Biochemist: Which surface does this nanobody cover on its target, a Streptomyces thiopeptide-type bacteriocin biosynthesis domain-containing protein?

The target sequence is: MSPIPDDLARAQEEWHATYRQLAVRPRTALRQQLIHLSSEVLFHPYWQGRRSAAWAALHGAPYVRAAS

The starting nanobody is: QVQLVESGGGLVQPGGSLRLSCVASGFPEKWAPYSFTGWFRQAPGKEREGLSRIDLDGSGATSYSDSVKGRFTISRDNAKNTVYLQMNSLKPEDTAVYYCARFQLDTDRLILGAYWGQGTQVTVSS

Computed backbone of the complex, before any changes:
């Protein structure tokens, strides 16, 4: 497995930091940032299109939480 | 009831073109800025592969997988709640069921959800 690229690792870290801030205090700008980071992580070229791996990496959780 | 419906699939010769549509209905309008739509495909025996996405916020940012970059174009028409995938220079290896998916942040629960269409078959064969 290739090492995770720096830009992907930063996006994952920022996603979790943004999520924690939103959990404490909701703000519109943070919600927008969270969705933007989500799209960057899920569609990052590192995954080579493998959506289940990308989804798991974003949430750190099994796919069970993917659908409402 | 939220729903995504794909259309525009079919049989096409190599080198041909198709345009897929993904029509969304029932999604709360207030959540549109906190969402993006992606196109995926699944060939027999393979896992579902992400191809392209478009943000539904004001930016409209897009990205493409290397396998389709330069051949496929994602676009949106917000008035019709529709996202398109223009597929040019089609190859036999593009044969798959194509799905759209909408990724939506539920701002009340802070949960990112994924909503899938039923898929449309694309077959590239002579």
């Amino acid at each position: 497995m290739s090492p995770i690229p720096d830009d992907l690792a930063r996006a994952q870290e920022e996603w979790h930091a943004t999520y924690r801030q939103l959990a404490v205090r909701p703000r519109t700008a943070l919600r927008q940032q969270l969705i933007h980071l989500s799209s960057e992580v899920l569609f990052h070229p590192y995954w080579q299109g493998r959506r289940s791996a990308a989804w798991a990496a974003l949430h750190g959780a099994p796919y069970v939480r993917a659908a409402s | 009831q939220v729903q995504l419906v794909e259309s525009g699939g079919g049989l096409v010769q190599p080198g041909g073109s198709l345009r897929l549509s993904c029509v969304a209905s029932g999604f709360p309008e207030k959540w549109a800025p906190y969402s993006f739509t992606g196109w995926f495909r699944q060939a027999p025996g393979k896992e579902r592969e992400g191809l392209s996405r478009i943000d539904l916020d004001g930016s409209g940012a897009t990205s493409y997988s290397d396998s389709v970059k330069g051949r496929f174009t994602i676009s949106r028409d917000n008035a019709k709640n529709t996202v398109y995938l223009q597929m040019n220079s089609l190859k036999p290896e593009d044969t798959a069921v194509y799905y759209c998916a909408r990724f939506q942040l539920d701002t009340d629960r802070l949960i990112l959800g994924a909503y899938w269409g039923q898929g449309t078959q694309v077959t590239v064969s002579s």

Structural biologist: A mostly helical face, mixing hydrophobic and polar side chains. Every structure and binding outcome here is a computational prediction, not a measurement. Numbering runs sequentially along each chain, without an antibody scheme.

Biochemist: What does the first round, G38N in CDR1, do?

Structural biologist: Computed binding goes down, so the start remains the running best. The glycine grazes the target's F43, and with asparagine the nanobody cannot be placed reliably. There may be little room for a side chain.

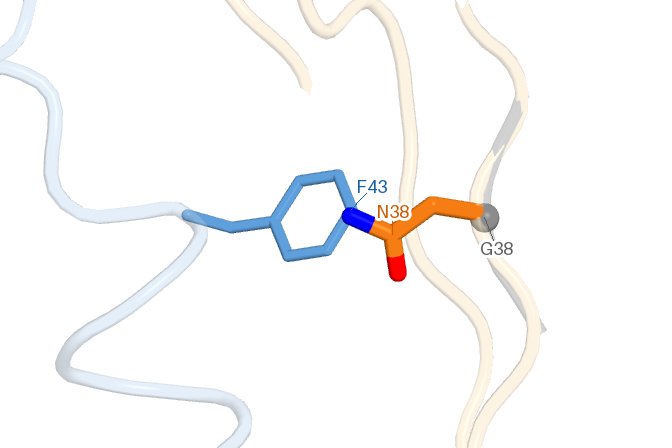
G38N overlaid on the earlier pose near target F43, with the old residue gray, the new orange and the target blue. The close-ups each come from a single predicted structure, whose polar contacts are dashed; the text follows the consensus of the predictions, so the two can differ.

Biochemist: And Y34R in CDR1 with L112Q in CDR3?

Structural biologist: Computed binding falls sharply. Y34 lay against target R31 and Q32, and L112 against target W55; the variant has no dependable pose. Polar glutamine may suit tryptophan poorly, but either mutation could be responsible.

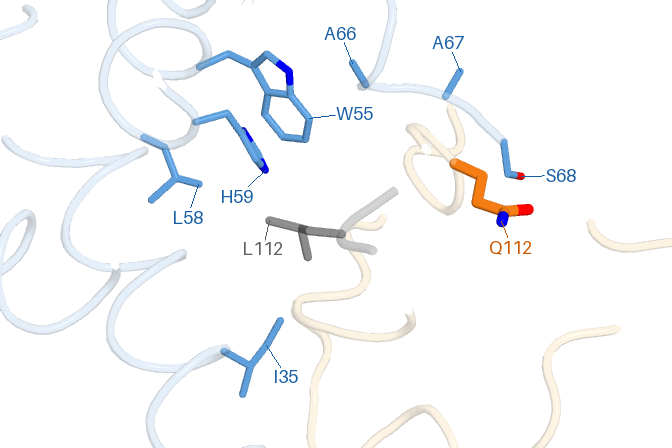
L112Q overlaid on the earlier pose, near target W55, L58 and H59.

Biochemist: What about Y34N alone?

Structural biologist: Predicted binding is about level, so tyrosine stays. The smaller asparagine only brushes target R31, Q32 and I35, suggesting that the ring's packing contributes little.

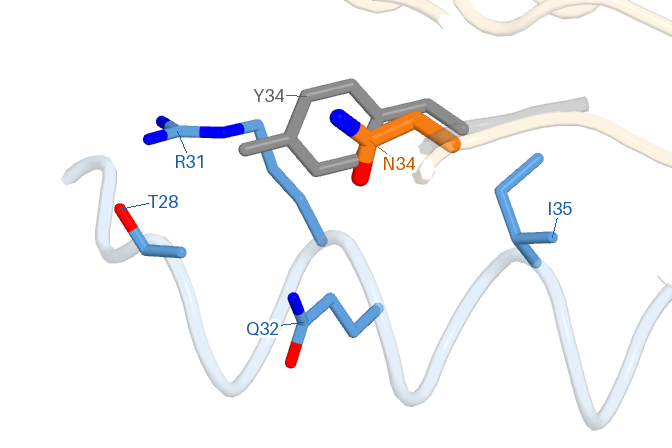
Y34N beside target R31, Q32 and I35.

Biochemist: How do F103Y and G113V, both in CDR3, fare?

Structural biologist: Computed binding goes up, making this the running best. F103 touched target L42, F43 and W55; tyrosine, still aromatic, keeps L42 and W55. Position 113 has no consistent contact before or after. The contacts don't explain the gain, and neither mutation can be credited alone.

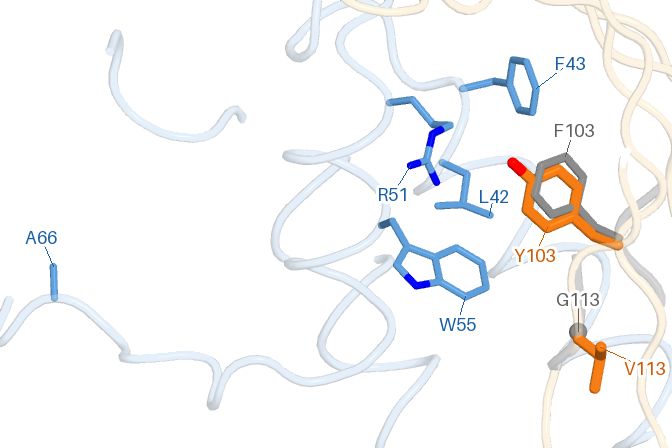
F103Y and G113V with target L42, F43 and W55.

Biochemist: On that background, F36L in CDR1 and L110I in CDR3?

Structural biologist: Computed binding hardly moves, and neither is kept. F36 covered target S38, S39, L42 and F43, while leucine meets I35, S39 and F43. I110 retains target Y19 and L22 but loses A23 and the backbone hydrogen bond to Y19. Binder A114 also gains contact with target W55. Staying hydrophobic may be enough at both positions.

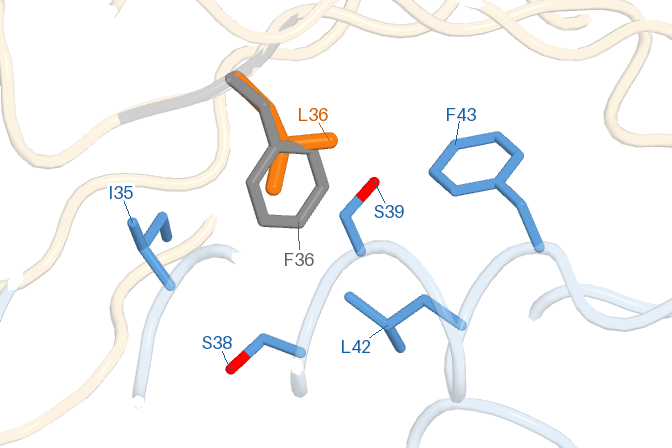
F36L among target I35, S39, L42 and F43.

Biochemist: What happens with Y34P and G38H?

Structural biologist: The design is far less likely to bind, by the model. No reliable pose remains to compare with Y34's packing against target R31 and Q32. Histidine, like asparagine earlier, may crowd the spot where glycine approached target F43.

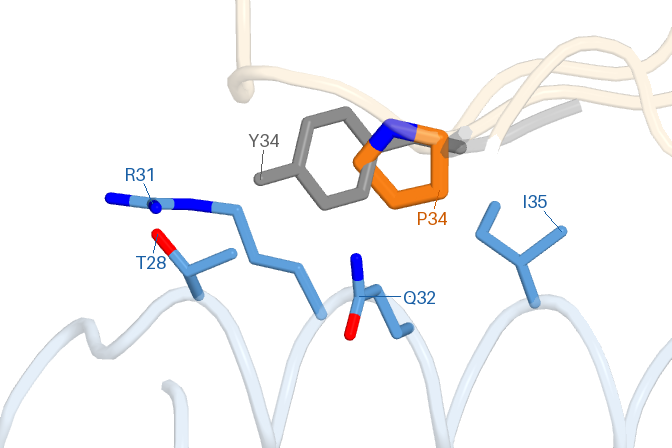
Y34P with target T28, R31, Q32 and I35.

Biochemist: And F36V with R53G in CDR2?

Structural biologist: Computed binding drops steeply. Both original residues rested on target S39 and F43, and the variant's placement is uncertain. Shrinking both plausibly leaves that patch uncovered.

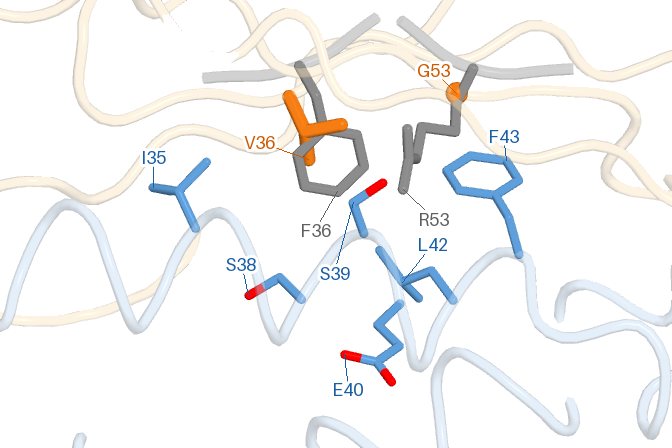
F36V and R53G around target S39 and F43.

Biochemist: What comes of D57N in CDR2 with L110Y?

Structural biologist: Predicted binding goes down, leaving the running best unchanged. Neutral N57 loses aspartate's hydrogen bond to target H36. The bulkier Y110 keeps target Y19 and L22, trades A23 for P26, and loses its backbone bond to Y19. Either change could matter, though that backbone bond was lost earlier without evident cost.

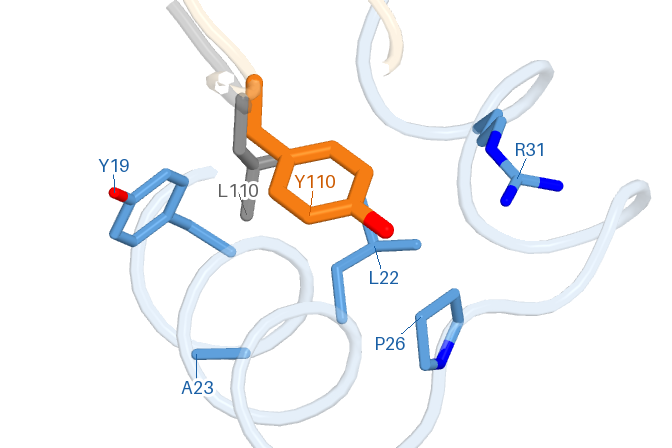
L110Y beside target Y19, L22, A23 and P26.

Biochemist: How about D55H, also in CDR2?

Structural biologist: Computed binding rises, and H55 joins the running best. Aspartate hydrogen-bonded to target H36 and S39. Histidine keeps the S39 bond and lies against I35 and H36, although binder F36 loses target S38. A ring that both packs and hydrogen-bonds probably suits this partly hydrophobic stretch.

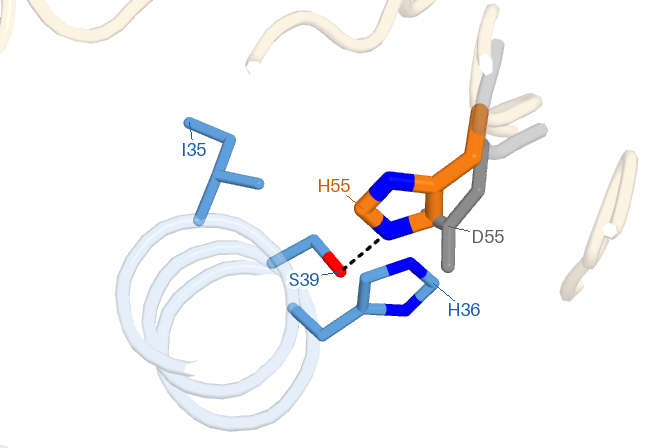
D55H with target I35, H36 and S39.

Biochemist: What does Y34E do alongside Q104F in CDR3?

Structural biologist: The design is about as likely to bind, by the model, so neither carries forward. Tyrosine touched target T28, R31 and Q32; glutamate concentrates on R31, forming a salt bridge. Position 104 only skims target I35 either way, and binder L112 gains target S38. The new contacts bring no evident net benefit.

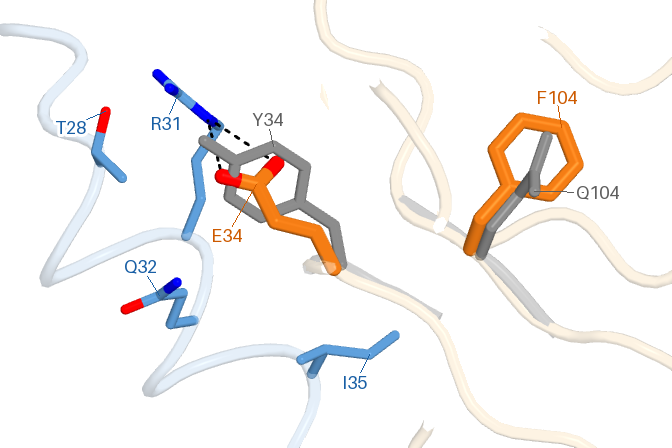
Y34E and Q104F near target R31, Q32 and I35.

Biochemist: And the CDR1 neighbors S35L and F36H?

Structural biologist: Computed binding goes down a long way, with no trustworthy pose. S35 scarcely reached target I35, while F36 covered I35, S39 and F43. Histidine may be too polar for that patch, or leucine too bulky next door.

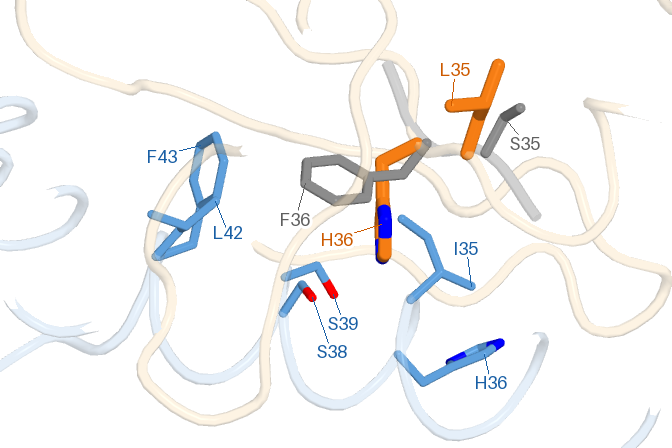
S35L and F36H overlaid on the earlier pose, near target I35, S39 and F43.

Biochemist: What about R53D with A114S in CDR3?

Structural biologist: By the model, binding becomes much less likely. R53 hydrogen-bonded to target S39 and lay against S39 and F43, while A114 just grazed target A66. The variant cannot be placed with confidence. Aspartate might be repelled by the target's nearby E40, though this round doesn't isolate it.

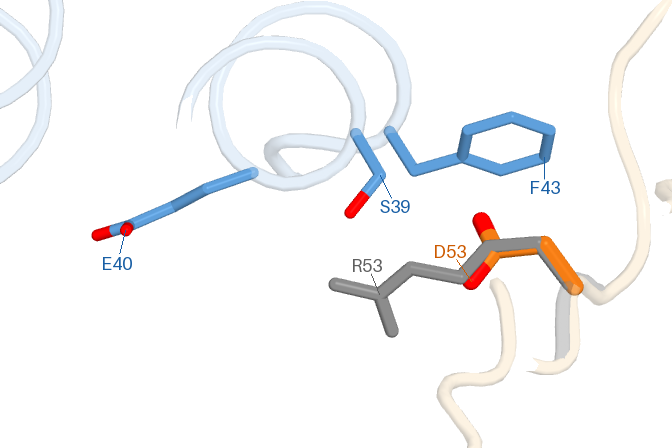
R53D overlaid on the earlier pose, near target S39, E40 and F43.

Biochemist: How do Y34A and V113P turn out?

Structural biologist: There is a large fall in computed binding. Alanine gives up target T28, R31 and Q32 for a light touch on I35, and position 113 still has no steady contact. Framework E47 and G50 lose their hydrogen bonds to target S52 and G49, and binder T107 replaces L110 against target L22. Since position 34 has tolerated other changes, I suspect proline distorts CDR3.

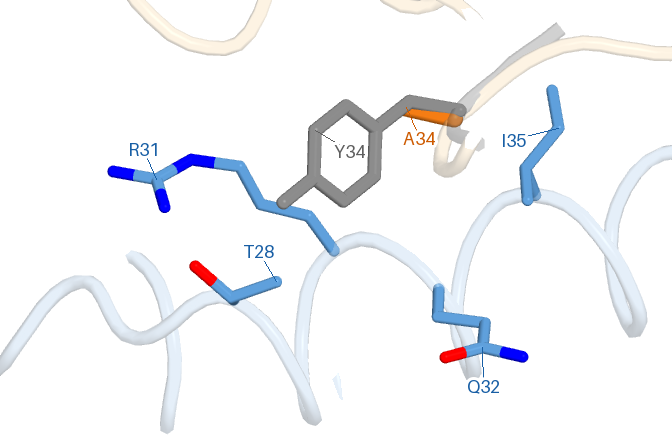
Y34A with target T28, R31, Q32 and I35.

Biochemist: And R53L with H55Y?

Structural biologist: Computed binding is again far lower. Leucine keeps target F43 but loses S39, including the hydrogen bond. Y55 still bonds to target S39 and touches H36, but leaves I35. The backbone bond between binder G50 and target G49 also disappears. The larger ring may shift the binder, but leucine could share the blame.

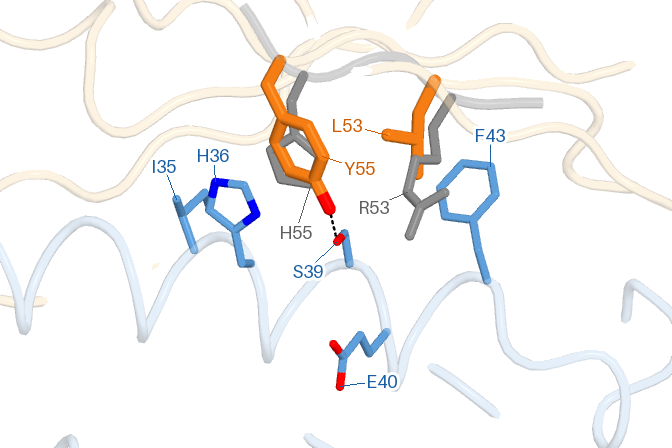
R53L and H55Y near target I35, H36, S39 and F43.

Biochemist: What does Y34P do by itself?

Structural biologist: Predicted binding is essentially unchanged, and the running best stands. Proline rests on target Q32 and I35 in place of T28, R31 and Q32, and binder E47 gains target R50. That points toward G38H as the problem in the earlier pair, although the background differs.

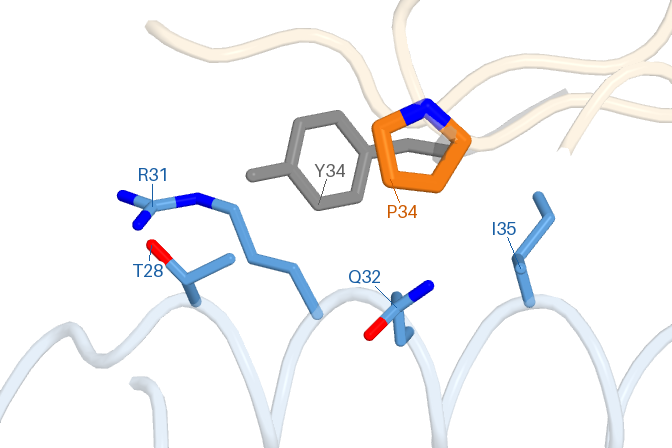
Y34P beside target R31, Q32 and I35.

Biochemist: And R53N with V113K?

Structural biologist: Computed binding goes up, and both are kept. Asparagine holds on to target F43 but gives up S39, while K113, like valine, has no steady contact. Binder F36 regains target S38, and framework R48 comes near target R51, normally an unfavorable pairing of positive charges. These contacts don't clearly explain the gain or show which mutation supplies it.

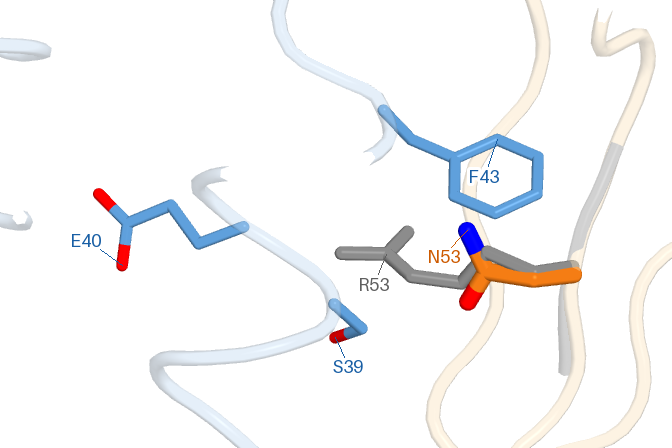
R53N with target S39, E40 and F43.

Biochemist: Which design is best overall?

Structural biologist: That one, carrying R53N, D55H, F103Y and G113K relative to the start. It is far more likely to bind, by the model, and its interface is confidently predicted.

Its sequence is: QVQLVESGGGLVQPGGSLRLSCVASGFPEKWAPYSFTGWFRQAPGKEREGLSNIHLDGSGATSYSDSVKGRFTISRDNAKNTVYLQMNSLKPEDTAVYYCARYQLDTDRLILKAYWGQGTQVTVSS

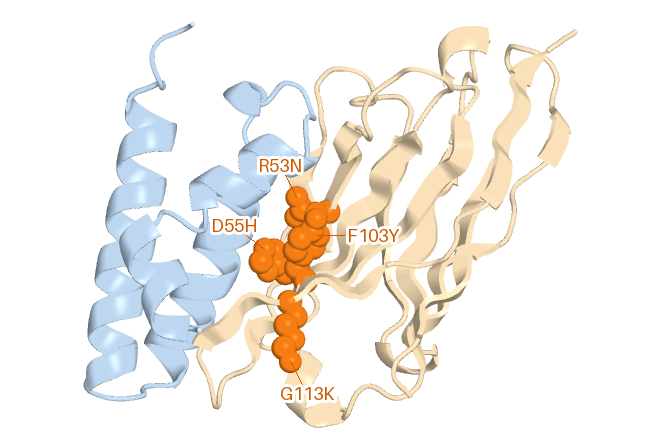
The whole final complex, with the target pale blue, the binder pale orange and side chains that differ from the start as orange spheres.

Biochemist: So what does this target want from a binder?

Structural biologist: The predictions favor hydrophobic cover for its helices. Binder F36 sits over target I35 and F43, Y103 and L112 against target W55, L105 against target R31 and L34, and L110 against target Y19 and L22. From the framework, F40 and W116 meet target R51, and G50 bonds to the backbone of target G49.

In the binder's CDR2, they favor histidine at 55, the only gain traced to a single mutation, for packing plus a hydrogen bond to target S39. Aspartate at 57 supplies a bond to target H36. Position 53 accepts arginine or asparagine, both polar hydrogen-bond donors, whereas pairs containing glycine, aspartate or leucine there fare much worse.

Binder position 34 is permissive, accepting asparagine, glutamate or proline. The predictions favor keeping glycine at 38 and, less certainly because the evidence comes from pairs, avoiding small or polar residues at 36, a polar residue at 112 and proline at 113.